The target was endoribonuclease YbeY from a Eubacteriaceae bacterium.

Target sequence: MMKIQINIHNQTKLDVPKEYEKLFQQCAETVFADSEECYEIGLNIVEEEEIQRLNRDYRKVDKVTDVLSFFLNDEDMAEQDGYIYLGDVILCAKQAQRQAKDYGHSLQREMMYLFVHALLHLKGYDHMQEAEKAQMRKEEEKVMKSIGLERI

Starting minibinder: MKKPFNIFEFYLKLREKAEERGLDVEEFMSGQLSKMREVYKRYRKLAREDPDEFYEFAAEEIIEEHLQ

Folding the sequences together gives this model.
């Protein structure tokens, strides 16, 4: 049983070589190497229009972006399958292509970087909910107070 | 191997249903991620066994609750 199970859904015309699938797996295994849990993670490779709509719907930013993540953390699934469904990564391959060109990287490097970035957010979001909720709320309240929008 | 549940597919179905019902989709979809998580966890068995049926059922349930 693999520690990390990645379900890849490519909804674009971009070819995703088998080497990429192995690299996505290696990235995830490295990010979660210190975890005792097994995770299931979705990776959705999508077009610009789809990620733009998602960015608008959930972040209120009507722009194409490179990567988004949906945190779910379904721990109850682990009792049946041994896996926690952690969530999904949404990656815009066309935006990654533009960024790779602009930065002077390969597309492969850019896509793996964006995937690792999203995984670290999923990993940190999980830990923040478990370990640091109260402190995070205090920091949020400080920011809201400083701009005059404090909770009453 | 069974088709895995995919929260992005759930989002797409919810958006589709909201459009069909004439909702202000941008306003409606804002903030639904928390509800989607709740509904997934409530009906996890269906979501895991038959994701496509879950997407239809769950999207409709979220919209009906919104309209109440």
């Amino acid at each position: 049983m693999m520690k990390i199970q990645i379900n890849i859904h490519n909804q674009t015309k971009l070819d995703v070589p088998k080497e990429y699938e192995k690299l996505f797996q290696q990235c995830a295994e490295t990010v979660f190497a210190d975890s005792e849990e097994c995770y299931e993670i979705g990776l959705n490779i999508v077009e610009e229009e789809e990620i733009q709509r998602l960015n608008r719907d959930y972040r209120k930013v009507d722009k194409v972006t490179d990567v988004l993540s949906f945190f779910l953390n379904d721990e109850d699934m682990a009792e049946q399958d041994g896996y926690i469904y952690l969530g999904d990564v949404i990656l815009c391959a066309k935006q990654a292509q533009r960024q790779a060109k602009d930065y002077g990287h390969s597309l492969q490097r850019e896509m793996m970087y964006l995937f690792v970035h999203a995984l670290l957010h999923l990993k940190g979001y999980d830990h923040m909910q478990e370990a640091e909720k109260a402190q995070m709320r205090k920091e949020e309240e400080k920011v809201m107070k400083s701009i005059g929008l404090e909770r009453i | 191997m069974k088709k895995p549940f995919n929260i992005f597919e759930f989002y797409l179905k919810l958006r589709e249903k909201a459009e069909e019902r004439g909702l202000d989709v941008e306003e409606f979809m804002s903030g639904q991620l928390s509800k989607m998580r709740e509904v997934y966890k409530r009906y996890r068995k269906l979501a895991r066994e038959d994701p496509d049926e879950f997407y239809e059922f769950a999207a409709e349930e979220i919209i009906e609750e919104h309209l109440q």

All structures and binding changes described here were computed, and none was confirmed by measurement.

The first round tested F10L+L33F. In the binder's first helix, F10 had no steady target contact, while L33 in the second helix rested against target Y58 and F70. The pair was expected to improve binding and became the baseline. L10 made no steady contact either, but F33 additionally reached target L54 and D57. A broad ring plausibly filled this largely hydrophobic patch better, although the two substitutions were not tested separately.

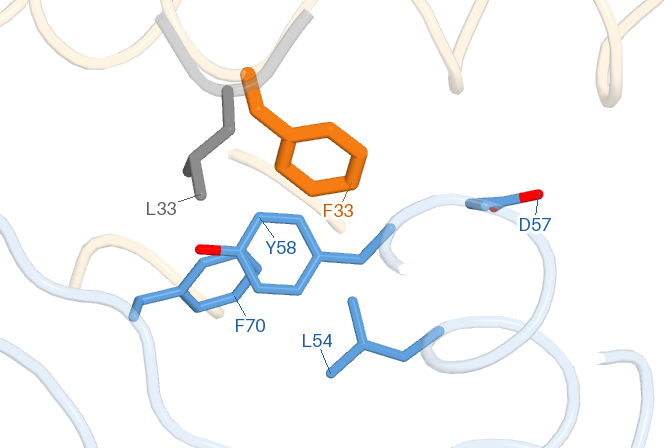
L33F is shown with target L54, D57, Y58 and F70, with the old side chain gray, the new one orange and target residues blue. Here and below, any dashes link polar atoms that lie close in one sampled model; a bond that most other predictions lack is treated as absent in the text.

Next came K3S, in the binder's N-terminal loop, where the lysine lay against target H9. The variant probably bound as strongly as the baseline, which was retained. Serine only grazed H9, suggesting that this contact contributed little.

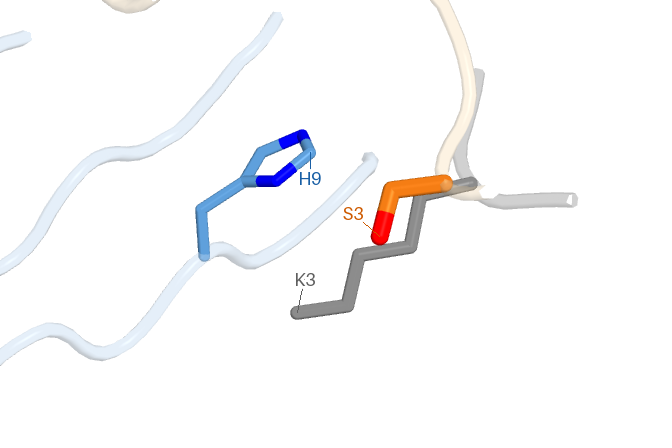
K3S is shown with target H9.

E26G removed a second-helix side chain that formed a salt bridge with target R56. It appeared to have no effect on predicted binding and was set aside. Glycine merely brushed target D57, so the bridge seemed dispensable, as ion pairs competing with water often are.

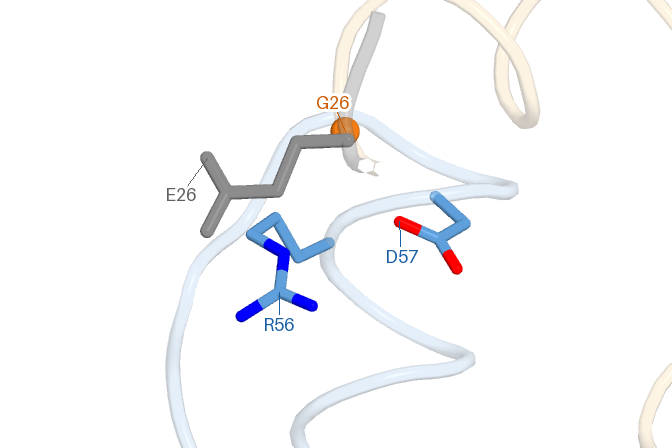
E26G is shown with target R56 and D57.

E26R+F33R replaced both that glutamate and the ring lying against target L54, D57, Y58 and F70. The computed verdict was severe impairment, and the pair was dropped. Binder R26 bridged to target D62 but sat near the like-charged R56. Binder R33 hydrogen-bonded to Y58 and still touched F70, but lost L54 and D57. Either repulsion or a charge in the hydrophobic patch could have been responsible.

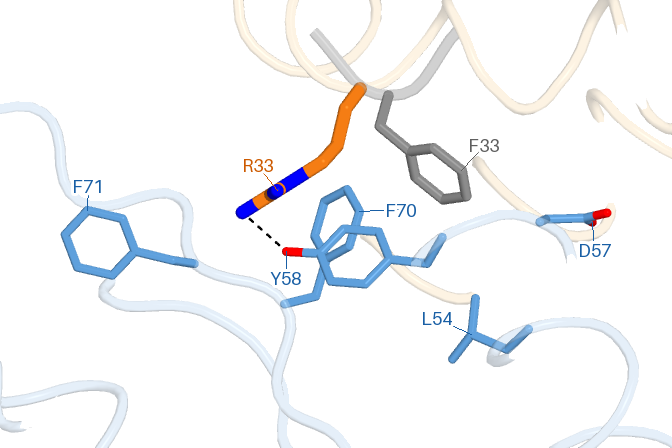
F33R is shown with target L54, D57, Y58, F70 and F71.

Y40I+R44K altered the second helix farther along. Binder Y40 had touched target L72, D74 and Y85, hydrogen-bonding to D74, while binder R44 touched M77 and formed salt bridges with D74 and D76. The complex was predicted to form as readily as before, so the baseline stood. Isoleucine settled against M77, lysine hydrogen-bonded to the D76 backbone, and binder K41 and R37 picked up target D74 and Y58, respectively. The new contacts may have offset the losses.

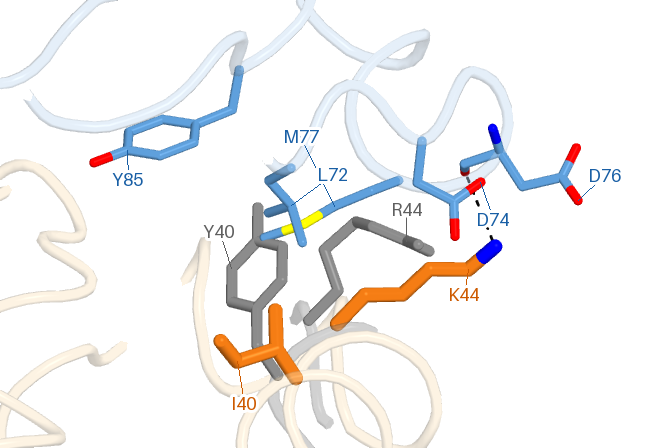
Y40I and R44K are shown with target L72, D74, D76, M77 and Y85.

F5W enlarged a binder loop residue that leaned on target Y85. It was expected to weaken binding and was not kept. Tryptophan retained Y85 and added target L72, while binder K3 lost its apparently dispensable contact with H9. These contacts did not explain the decline.

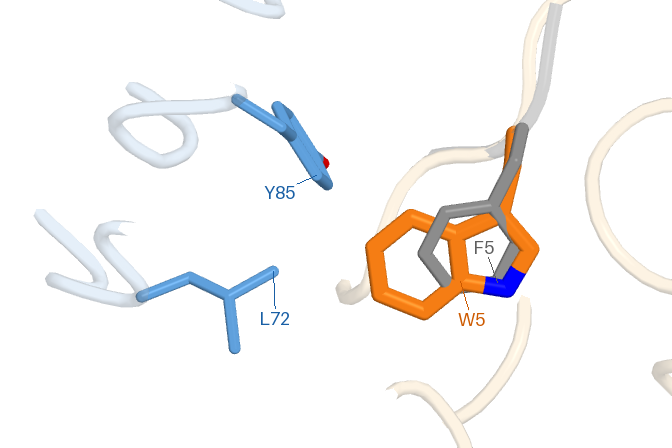
F5W is shown with target L72 and Y85.

K3L returned to the binder lysine beside target H9. This variant probably bound as strongly as the baseline and did not replace it. Leucine still touched H9, and binder E9 gained a hydrogen bond to that histidine. With lysine, serine and leucine faring alike, position 3 seemed permissive.

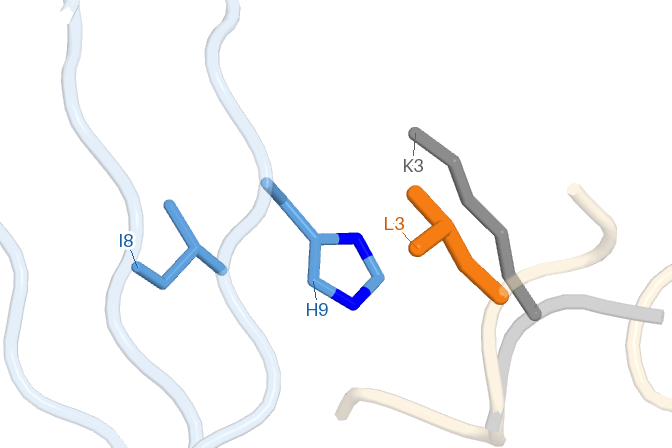
K3L is shown with target I8 and H9.

R15L changed a first-helix arginine that formed a salt bridge with target D57 and lay against R53, close to the positive charges of both R53 and R56. It appeared to impair binding in the model and was discarded. Leucine kept only the R53 contact. Binder F8 and L12 also lost touch with target E50, and F8 lost its backbone hydrogen bond to D88. The cost may therefore have involved a shift of the helix as well as the missing bridge.

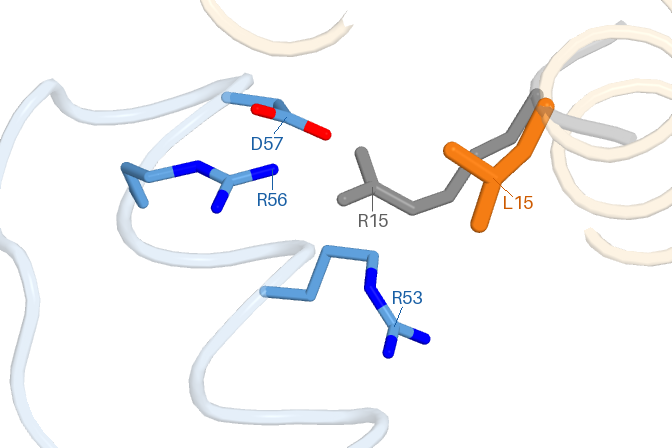
R15L is shown with target R53, R56 and D57.

E26F put a ring in place of the binder glutamate paired with target R56. The predicted verdict was no change, and the baseline stayed. Phenylalanine lay against R56 without a salt bridge, again suggesting that the negative charge was unnecessary.

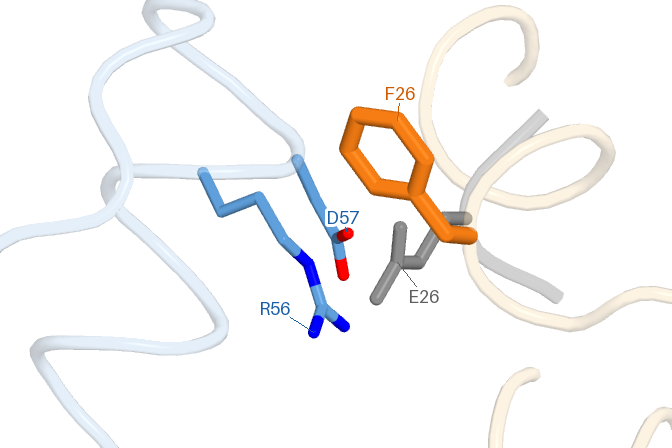
E26F is shown with target R56 and D57.

I7F changed the start of the first helix, where isoleucine touched target F70 and D88 and its backbone hydrogen-bonded to Y85 and D88. Upon I7F, the modelled complex formed more readily, and this became the baseline. Phenylalanine kept the backbone bonds and the F70 contact but no longer pressed against D88. Pairing two aromatic rings, with less nonpolar surface against an acid, may have helped.

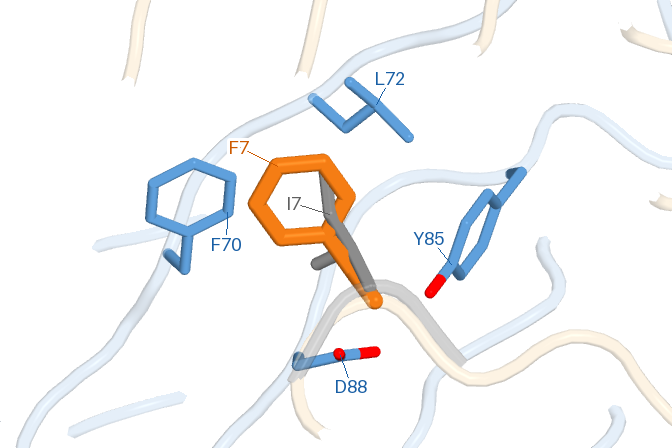
I7F is shown with target F70, L72, Y85 and D88.

F33E placed an acid where the binder's ring met target L54, D57, Y58 and F70. It was expected to weaken binding greatly and was rejected. Glutamate kept only Y58 from that patch and formed a salt bridge with target R59. Binder F7 also lost F70, and F8 lost its backbone bond to D88. The new bridge apparently could not repay the loss of hydrophobic contact, and the disturbance reached the other helix.

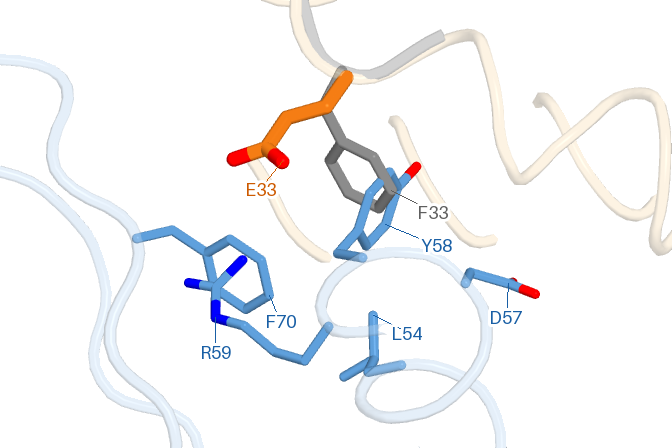
F33E is shown with target L54, D57, Y58, R59 and F70.

P4L+F33E combined that substitution at the aromatic patch with a change to the binder loop proline touching target N7. The variant probably bound far less strongly than the baseline, which was retained. Leucine still touched N7. Glutamate met Y58 and F70 and bridged to R59, but the same F7 and F8 contacts disappeared. Since F33E alone had a similar predicted effect, it likely accounted for the loss, leaving the effect of P4L unclear.

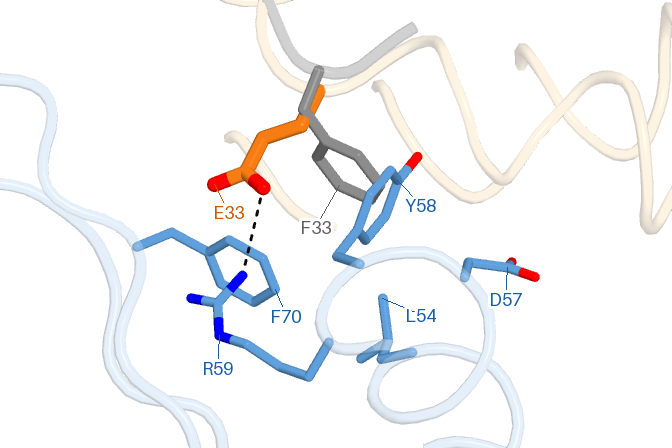
F33E, from the P4L+F33E variant, is shown with target L54, D57, Y58, R59 and F70.

L12Q+R15Y changed two first-helix residues. Binder L12 touched target E50, while R15, in this baseline, bridged to E50 and lay against R53. The pair appeared to have no effect on computed binding and was not adopted. Glutamine hydrogen-bonded to target Q11 and E50, and tyrosine kept the R53 contact. A charge at position 15 thus seemed inessential here. Tyrosine may have suited the site better than leucine had, or the glutamine may have compensated.

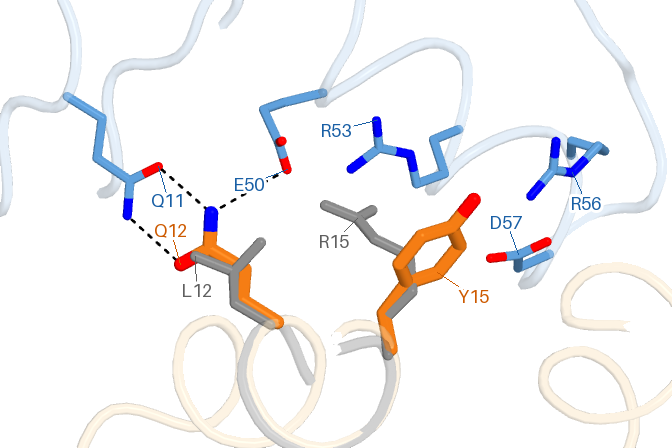
L12Q and R15Y are shown with target Q11, E50, R53, R56 and D57.

N6F replaced a binder loop asparagine that hydrogen-bonded to target H9 and N44. The predicted verdict was improvement, and the variant became the baseline. Phenylalanine gave up those bonds and lay across target N7, I8, H9 and G42. Binder F8 also gained contact with F70, and E9 a hydrogen bond to H9. Because glycine has no side chain, G42 probably left room on the target's strands for a flat ring, whose burial outweighed the lost bonds.

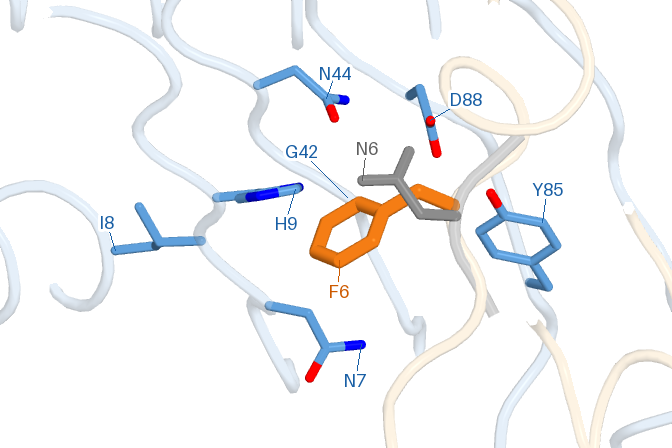
N6F is shown with target N7, I8, H9, G42, N44, Y85 and D88.

F33S+R44K changed the binder ring against target L54, D57, Y58 and F70, together with the arginine that bridged to D74 and D76. The complex was predicted to form far less readily, and the pair was dropped. The variant could not be placed reliably on the target, so its contacts were unknown. R44K had been tolerated alongside Y40I, which made the loss of the ring the likelier cause, though this was not isolated.

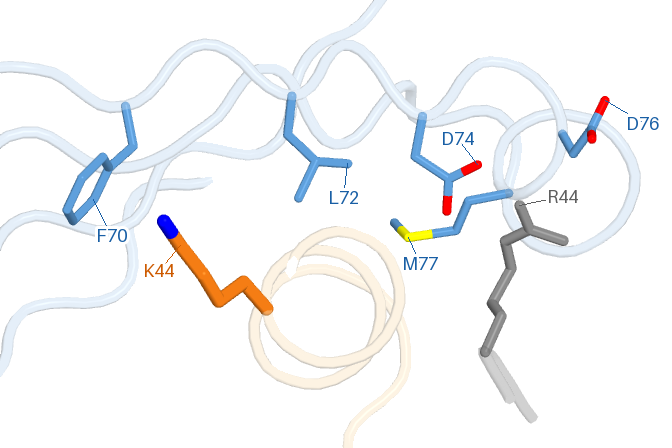
R44K is shown with target F70, L72, D74, D76 and M77, with the variant laid onto the earlier design's pose.

E9Q removed the charge from a first-helix residue that hydrogen-bonded to target H9 and Q11. It was expected to leave binding as it was, and the baseline stood. Glutamine preserved both bonds, suggesting that they did not require a charge.

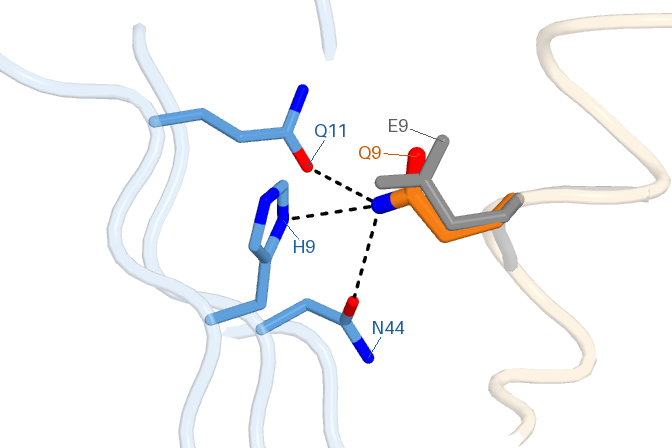
E9Q is shown with target H9, Q11 and N44.

The best design carried N6F+I7F+F10L+L33F. It was predicted to bind far more strongly than the starting minibinder, with a confidently modelled interface.

Final sequence: MKKPFFFFELYLKLREKAEERGLDVEEFMSGQFSKMREVYKRYRKLAREDPDEFYEFAAEEIIEEHLQ

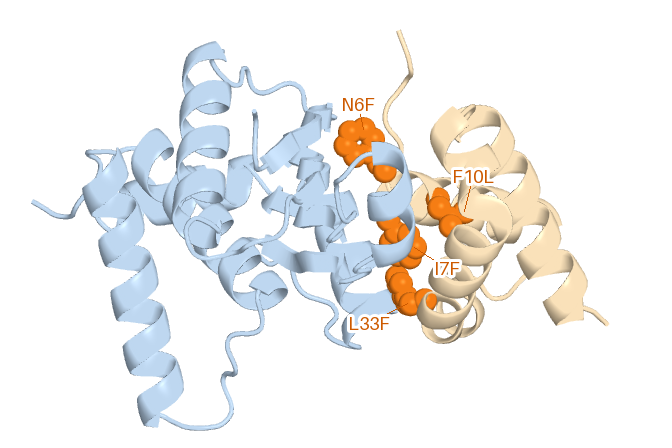
The final complex is shown with the target pale blue, the binder pale orange and the side chains that differ from the start as orange spheres.

Overall, the predictions favored an aromatic core on the binder: F6 over target N7, I8, H9 and G42, F7 against F70 and L72, and F33 across L54, D57, Y58 and F70. Binder F8, never varied, lay against target N44, V46, E50, L54, F70 and I90, while the backbone at positions 7 and 8 hydrogen-bonded to D88. Around this core, binder Y11 bonded to target D57, Y40 to D74, and R44 and R48 paired with target acids, though none was tested alone.

The predictions were more forgiving at binder position 3, at position 9, where a neutral amide sufficed, and at position 26, which accepted glycine or phenylalanine. They disfavored tryptophan at position 5 and leucine at position 15. Above all, they favored keeping a large hydrophobic ring at position 33, since every variant with a charged or small polar residue there was predicted to bind far more weakly.